The target is thioredoxin from Marinifilaceae.

Target sequence: MKRPAILLLLSLIIGNISAQNQTKEDSRIKMNILYGQITLDAFDMDICSPWYTPEHDSYLPDTTILKELREQNLTDISILLIIGSWCHDSHREVPRFIKILEEINFPFDQLNMNALDSGKSSPDFDAKANKVTNVPTAVIYRNSKEIGRIIESPKKTLEKDLLLIISKN

Starting nanobody (VHH) binder, numbered sequentially along the chain: EVQLVESGGGLVQPGGSLTLSCAASGSTFSHYAFAWYRQAPGKKRELVAGINTDGGTSYMDSVKGRFTISRDNAKNSVYLQMNSLRAEDTAVYYCAASIVSPYVPYYWGQGTLVTVSS

Computed backbone of the complex, before any changes:
Amino acid sequence: MKRPAILLLLSLIIGNISAQNQTKEDSRIKMNILYGQITLDAFDMDICSPWYTPEHDSYLPDTTILKELREQNLTDISILLIIGSWCHDSHREVPRFIKILEEINFPFDQLNMNALDSGKSSPDFDAKANKVTNVPTAVIYRNSKEIGRIIESPKKTLEKDLLLIISKN
Amino acid sequence: EVQLVESGGGLVQPGGSLTLSCAASGSTFSHYAFAWYRQAPGKKRELVAGINTDGGTSYMDSVKGRFTISRDNAKNSVYLQMNSLRAEDTAVYYCAASIVSPYVPYYWGQGTLVTVSS
């Protein structure tokens, strides 16, 4: 059976789909973890749903802040969310952050997510070069320029911190 | 999904010029930042030049003043004008796209080879 070289090339052209939502065993902590680019579908996987679903469903964002966020022009905002599926801070903050984005109708094609191993490495994201040393980290961009970050946990609430970043810049 | 196709690579003498092109398709071009990366044999892939959604540019130090990145939103294309080429510029050049930043590539082209040799 001949290898379909044309099909392989087409897979490489769209190969980030085939590389998404991958898992590996993390040798330091002996756990299966998310590793590399992920989509929202990753949170339905067995290694995520036990911590994701309860926290997502129970979080109640400040409705006044959500209303103010909906009034912002979000069309030129993009977000990079760096997580550790092994990390307690990520288990708390990531589901909450996604719920906020859902509630404000954030365009999810403007959200990129990446999962680091316990050594803070990824096959397709350079955490050191991007000065990401803690997870979770949300990096907020306007027109491809970083305008702020939420590192590990918010200073006030996720929705208040996000509003402050977007409204100032 | 974004598909990226590079062209314009080839053999050129030191001091010469080349223009690389990257045709993008499959999504709204104006929402993406783009970058050119390069990888020489045995070396890590490195960012050469980046261009933001608003047209702002950045360059690695060794190419600043010699290379120019540009974008044409009407043609869904990104360009790298390379002038005053040196042997150390020999590499496979990759176009990359990102919804967030030129420093966080998400989609990649297959690359185009540039060889600078006398």

All structures and changes in binding described here are computed predictions, with no laboratory measurement behind them.

The first variant mutates binder valine 100 to isoleucine in CDR3, where the valine rests against target Ser78, Ile79, Leu80 and Tyr141. It scores below the starting design, which remains the baseline. The complex cannot be modelled with confidence, so the isoleucine's contacts are unknown. Isoleucine is only one carbon larger than valine, which suggests that the fit against these target strands is sensitive to added bulk.

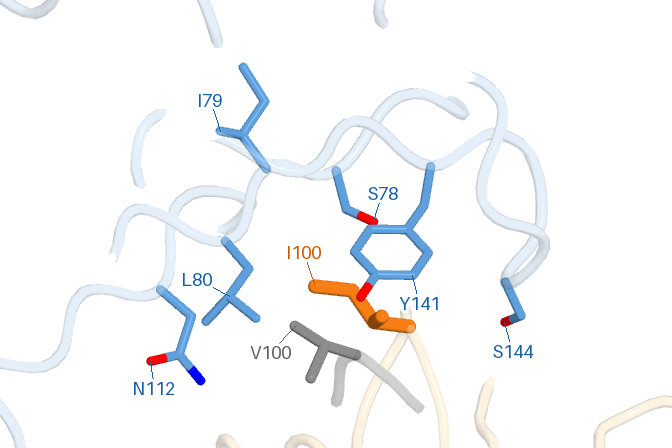
Valine 100 to isoleucine, with the old side chain in gray, the new one in orange and target residues, including Ser78, Leu80 and Tyr141, in blue. Each close-up shows one of several predicted models, with close polar atoms joined by dashes; some don't hold up in repeat predictions, and the text doesn't count them.

In CDR1, the next mutation is histidine 31 to arginine, replacing a residue with no consistent contact on the target. This variant scores far above the baseline and takes its place. Arg31 only grazes target Gln110, and binder Asp54 loses its salt bridge to target Lys145, so the contacts alone do not explain the gain. A long, positive side chain may be attracted to the nearby acidic Asp109 of the target.

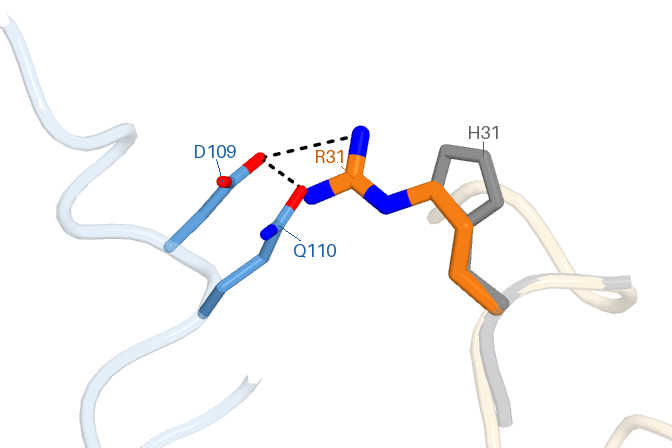
Histidine 31 to arginine, near target Asp109 and Gln110.

With Arg31 in place, a CDR3 variant changes isoleucine 99 to threonine. Ile99 hydrogen-bonds through its backbone to target Ser78 and lies against target Gln110 and Asn112. The result scores far below the baseline, and no reliable binding arrangement emerges. Threonine offers the same backbone groups, so the likely cost lies in its smaller, more polar side chain covering the target surface less well.

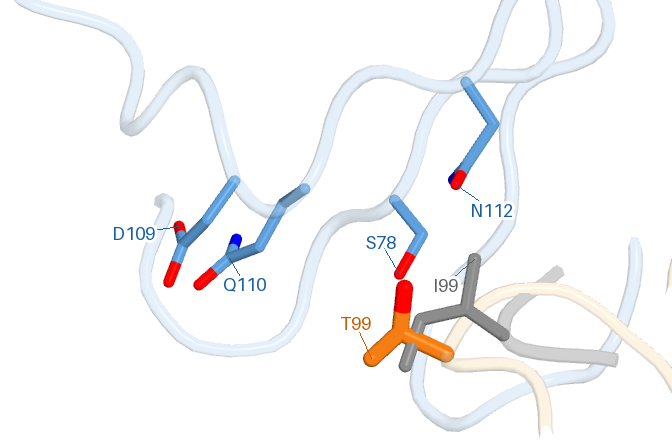
Isoleucine 99 to threonine, with target Ser78, Gln110 and Asn112.

Two CDR3 mutations come together next: valine 100 to isoleucine and tyrosine 106 to glutamate. In the baseline, Val100 touches target Ser78, Ile79 and Tyr141, while Tyr106 hydrogen-bonds to target Gln20 and leans on Gln37 and Asn112. The pair scores about level with the baseline, and neither mutation is kept. Ile100 retains the valine's partners and adds target Leu80 and Asn112. Glu106 touches and hydrogen-bonds to Asn112 but reaches neither Gln20 nor Gln37. The effects of the two mutations may offset each other.

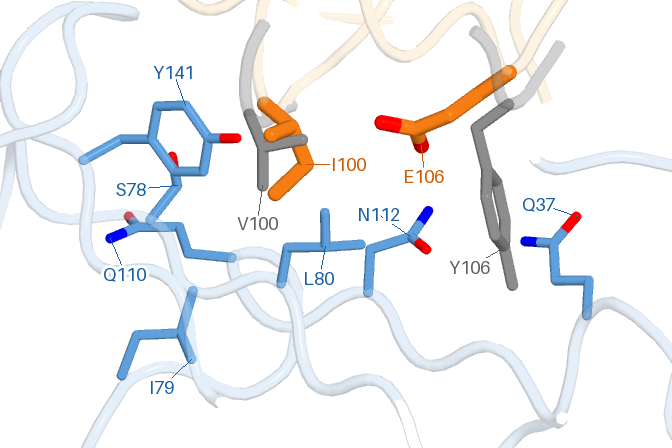
Valine 100 to isoleucine and tyrosine 106 to glutamate, among target residues including Gln37, Leu80, Asn112 and Tyr141.

Valine 100 to isoleucine is then made alone on the Arg31 baseline, again replacing the side chain that meets target Ser78, Ile79 and Tyr141. It scores far below the baseline, and the binder's placement becomes uncertain. Comparison with the preceding variant indicates that Glu106 compensates for the isoleucine, perhaps because a smaller residue at 106 lets CDR3 adjust to extra bulk at 100.

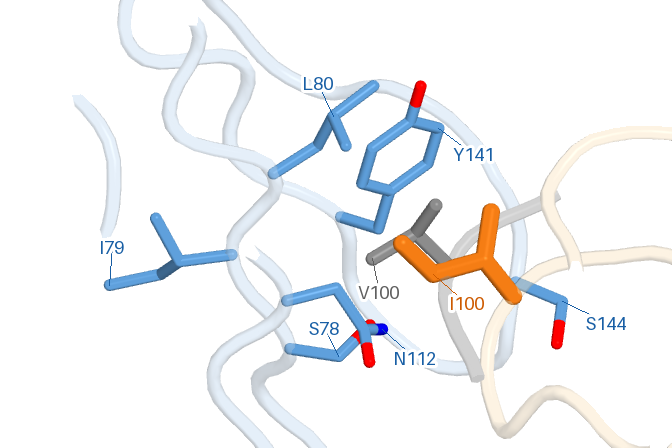
Valine 100 to isoleucine, beside target Ser78, Ile79, Leu80 and Tyr141.

Further along CDR3, valine 104 to methionine alters a residue seated against target Leu80 and Phe125. The variant scores far below the baseline and yields no dependable model of the complex. Both side chains are nonpolar, so shape probably matters: a compact, branched valine may suit this hydrophobic patch better than a long, flexible methionine.

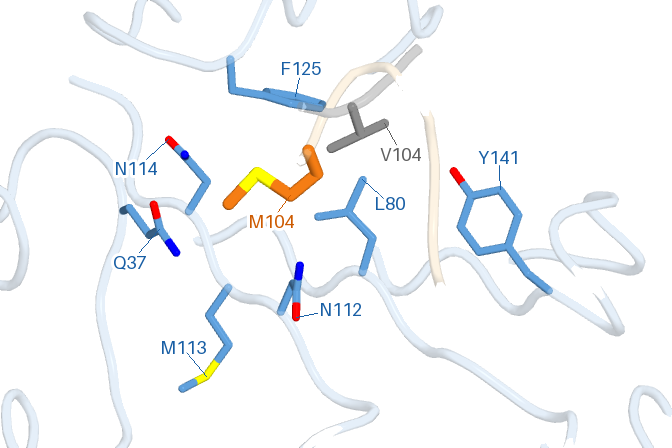
Valine 104 to methionine, with target Leu80, Phe125 and their neighbours.

Binder Ser101, also in CDR3, lies against target Tyr141. Mutating serine 101 to arginine gives a design that scores far below the baseline. The prediction is too uncertain to assign contacts to the arginine, but a large, charged group may be hard to accommodate where the small serine meets the tyrosine.

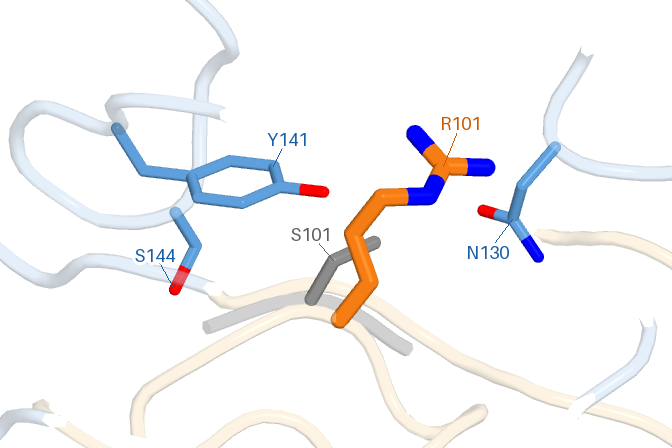
Serine 101 to arginine, near target Asn130, Tyr141 and Ser144.

The following variant changes arginine 31 to isoleucine, at the CDR1 position that lightly brushes target Gln110. It scores far below the baseline, with no well-defined placement on the target. The arginine evidently matters more than its light contact implies, plausibly because it brings reach and positive charge to the target's Asp109 and Gln110 loop. Isoleucine supplies neither.

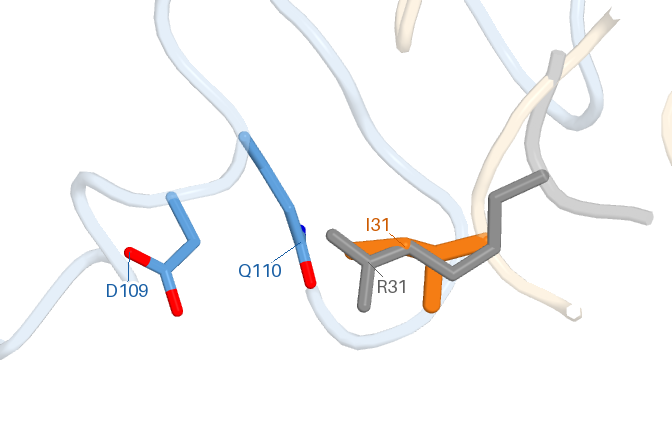
Arginine 31 to isoleucine, with target Asp109 and Gln110.

In CDR2, glycine 56 to aspartate adds a side chain at a position that makes no persistent contact with the target. The variant scores above the baseline, and Asp56 is carried forward alongside Arg31. The aspartate has no regular partner in this model either, leaving the gain unexplained by contacts. It may restrict the loop's flexibility or add a longer-range attraction to target Lys145, which lies near CDR2.

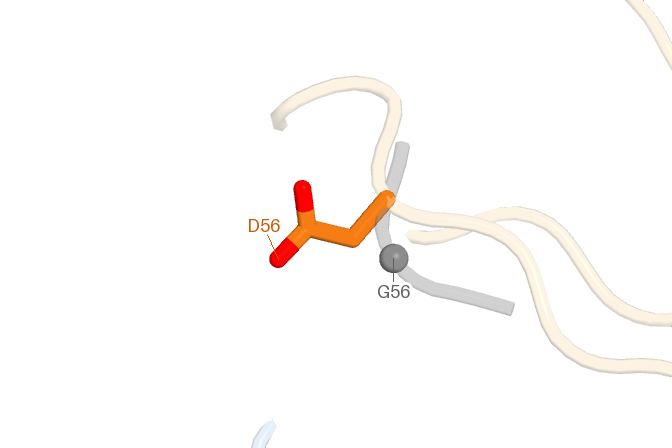
Glycine 56 to aspartate, with no target residue close enough to be drawn.

Another double variant combines valine 100 to isoleucine with serine 101 to glycine. Val100 now contacts target Ser78, Ile79, Leu80 and Tyr141, and Ser101 shares Tyr141. Together the mutations score far below the baseline.

The binder shifts on the target: Ile100 meets target Leu80, Asn112 and Tyr141 and forms a backbone hydrogen bond to Ser144, while Gly101 has no stable partner. Binder Arg45 now touches target Ile17, and binder Ser98 and Trp108 hydrogen-bond to target Asn112 and Gln37, respectively. These additions apparently fail to repay what is lost, namely the salt bridge that Arg31 makes with target Asp109 in this baseline and the contacts of binder Asn52 and Thr53 with target Ser144. The glycine's own share of the damage is unclear.

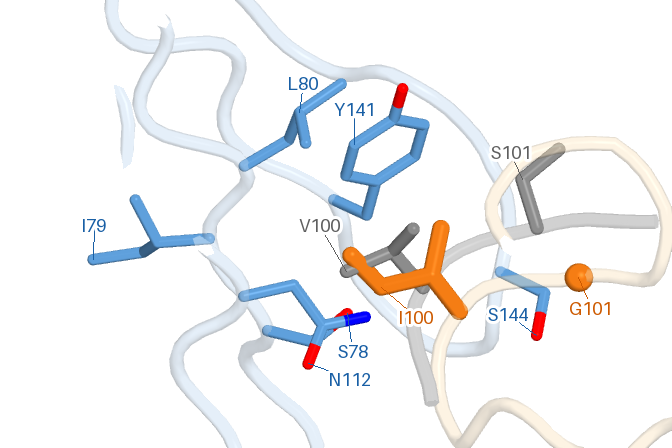
Valine 100 to isoleucine and serine 101 to glycine, with target Leu80, Asn112, Tyr141 and Ser144.

Serine 101 to isoleucine places a branched, nonpolar side chain at the contact with target Tyr141. This design scores far below the baseline, and its binding geometry is unresolved. Although a hydrophobic group can pair well with an aromatic ring, the result suggests, as arginine does, that space here is limited.

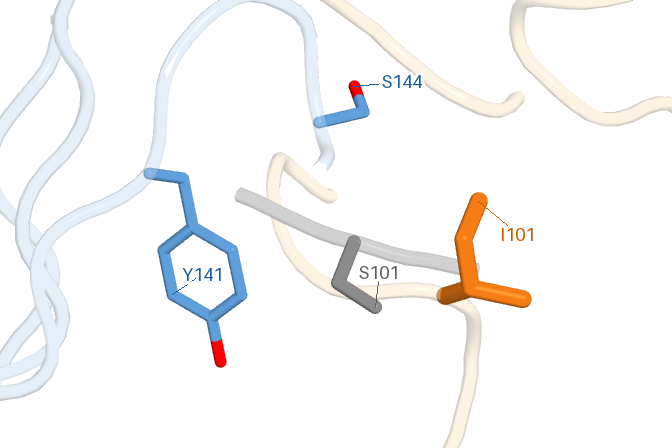
Serine 101 to isoleucine, beside target Tyr141 and Ser144.

The next mutation is arginine 31 to threonine. In the current baseline, the arginine forms a salt bridge with target Asp109 and a hydrogen bond with Gln110. The threonine variant scores far below it. Thr31 makes no lasting contact, and binder Val100 loses touch with target Ile79. Polarity alone seems insufficient, since histidine, isoleucine and threonine all fare much worse than the longer, fully charged arginine.

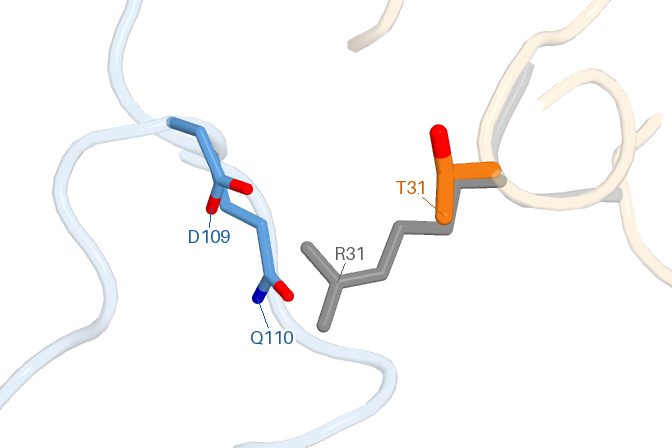
Arginine 31 to threonine, near target Asp109 and Gln110.

A variant spanning two loops changes asparagine 52 to histidine in CDR2 and tyrosine 103 to leucine in CDR3. Asn52 rests on target Ser144, and Tyr103 makes only glancing contact with target Asn130. The combination scores above the baseline, so both mutations are retained. His52 hydrogen-bonds to the backbone and side chain of Ser144 and lies against target Lys145, while the Leu103 backbone hydrogen-bonds to Asn130. Binder Thr53 also gains a hydrogen bond to the backbone of target Asn143, and binder Val100 reaches target Asn112. The richer polar network may account for the gain, but this variant cannot assign it to either mutation.

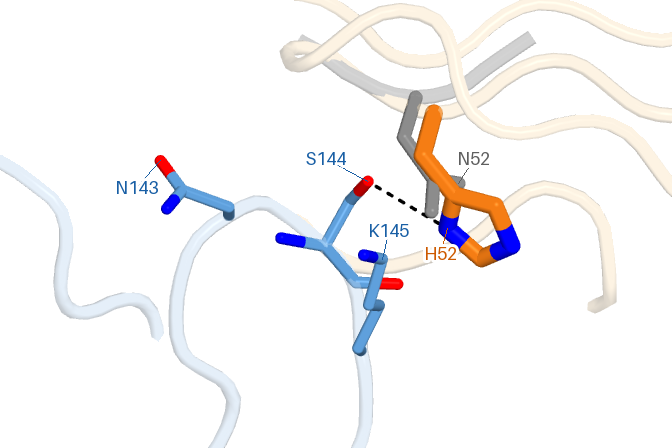
Asparagine 52 to histidine, with target Asn143, Ser144 and Lys145.

Tyrosine 106 to glutamine replaces the CDR3 residue that hydrogen-bonds to target Gln20 and sits against Gln37 and Asn112. Scoring above the baseline, this variant succeeds it. Gln106 touches only Asn112, and binder Val100 gives up its own contact with that residue. The thinner set of contacts does not explain the improvement, though a slimmer, flexible amide may settle more easily than an aromatic ring on this polar surface.

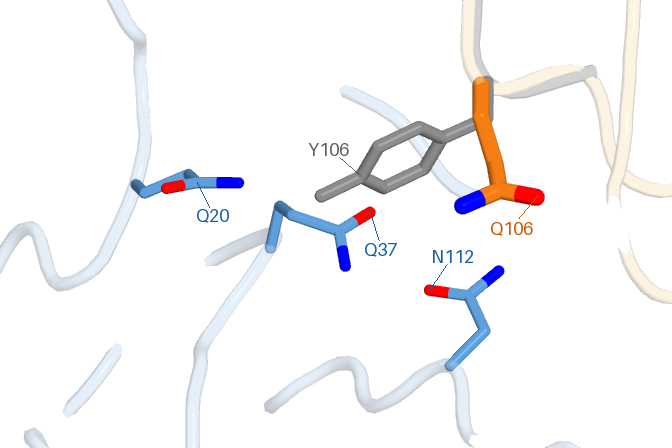
Tyrosine 106 to glutamine, with target Gln20, Gln37 and Asn112.

Histidine 52 to asparagine then restores the starting residue at the CDR2 position that hydrogen-bonds to target Ser144 and touches Lys145. The variant scores about the same as the baseline, which keeps His52. Asn52 simply rests on Ser144. Binder Thr53 loses its hydrogen bond to the target Asn143 backbone, and the salt bridge from binder Asp54 to Lys145, present again in the baseline, disappears. These interactions therefore seem to add little to predicted binding. Leu103 may be the main source of the earlier paired gain, although it is never tested alone.

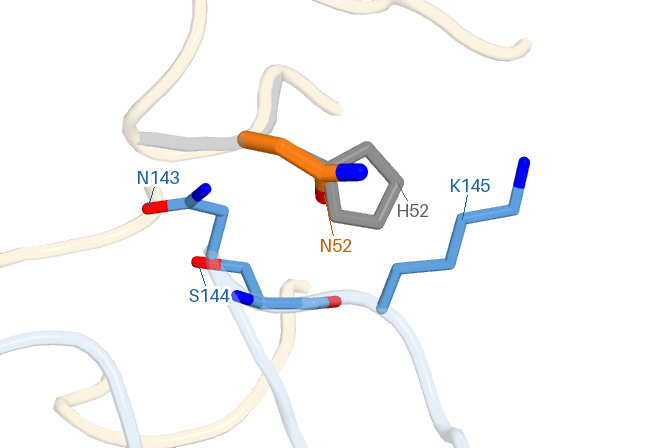
Histidine 52 to asparagine, with the old binder laid onto the new pose beside target Asn143, Ser144 and Lys145.

Serine 101 to methionine puts a long, unbranched side chain at the CDR3 contact with target Tyr141. The design scores far below the baseline. Met101 still touches Tyr141, and binder Leu103 gains packing against target Ala129 and Asn130, so no lost contact accounts for the drop. Taken with arginine and isoleucine, the result suggests that a larger residue here strains the fit of the loop.

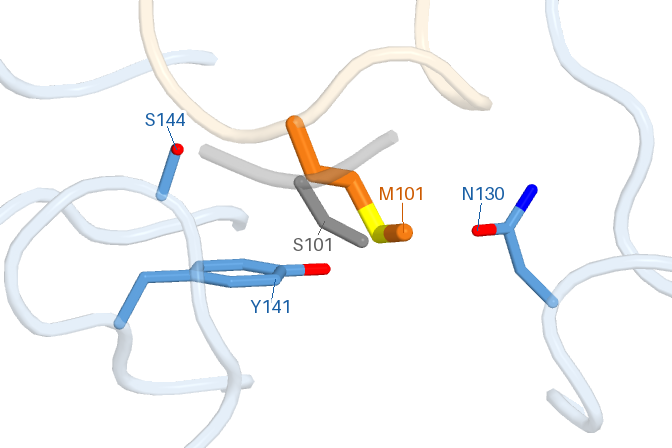
Serine 101 to methionine, near target Asn130, Tyr141 and Ser144.

The best design of the series carries histidine 31 to arginine, asparagine 52 to histidine, glycine 56 to aspartate, tyrosine 103 to leucine and tyrosine 106 to glutamine. It scores far above the starting design, and its interface is predicted with confidence.

Final sequence: EVQLVESGGGLVQPGGSLTLSCAASGSTFSRYAFAWYRQAPGKKRELVAGIHTDGDTSYMDSVKGRFTISRDNAKNSVYLQMNSLRAEDTAVYYCAASIVSPLVPQYWGQGTLVTVSS

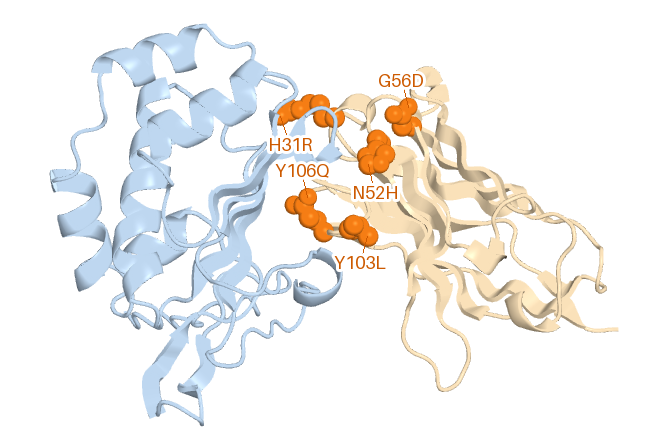
The whole final complex, with the target in pale blue, the binder in pale orange and the side chains that differ from the start as orange spheres.

Against this target, the predictions favor a CDR3 that fits closely onto the strands around target Ser78, Leu80 and Tyr141. Binder Ile99 supplies a backbone hydrogen bond to Ser78, while compact valines cover the adjacent target surface: Val100 on Ser78, Ile79, Leu80 and Tyr141, and Val104 on Leu80 and Phe125. A small serine is preferred at binder position 101, against Tyr141, and glutamine is preferred over tyrosine at 106, beside target Asn112. Binder Leu103, whose backbone bonds to target Asn130, is probably helpful.

Around this core, the predictions favor complementary charge. Binder position 31 calls for a long, positive arginine near target Asp109 and Gln110, and in the final model it hydrogen-bonds to Gln110. CDR2 meets target Asn143, Ser144 and Lys145 through polar residues. Binder Thr53 provides hydrogen bonds, Asp54 and Asp56 both form salt bridges with Lys145 in the final model, and either histidine or asparagine serves at 52.

The binder changes to avoid, by these predictions, are shorter or uncharged residues at 31, threonine at 99, methionine at 104 and bulky side chains at 101. Even the small step to isoleucine at 100 is disfavored, breaking even only when paired with glutamate at 106.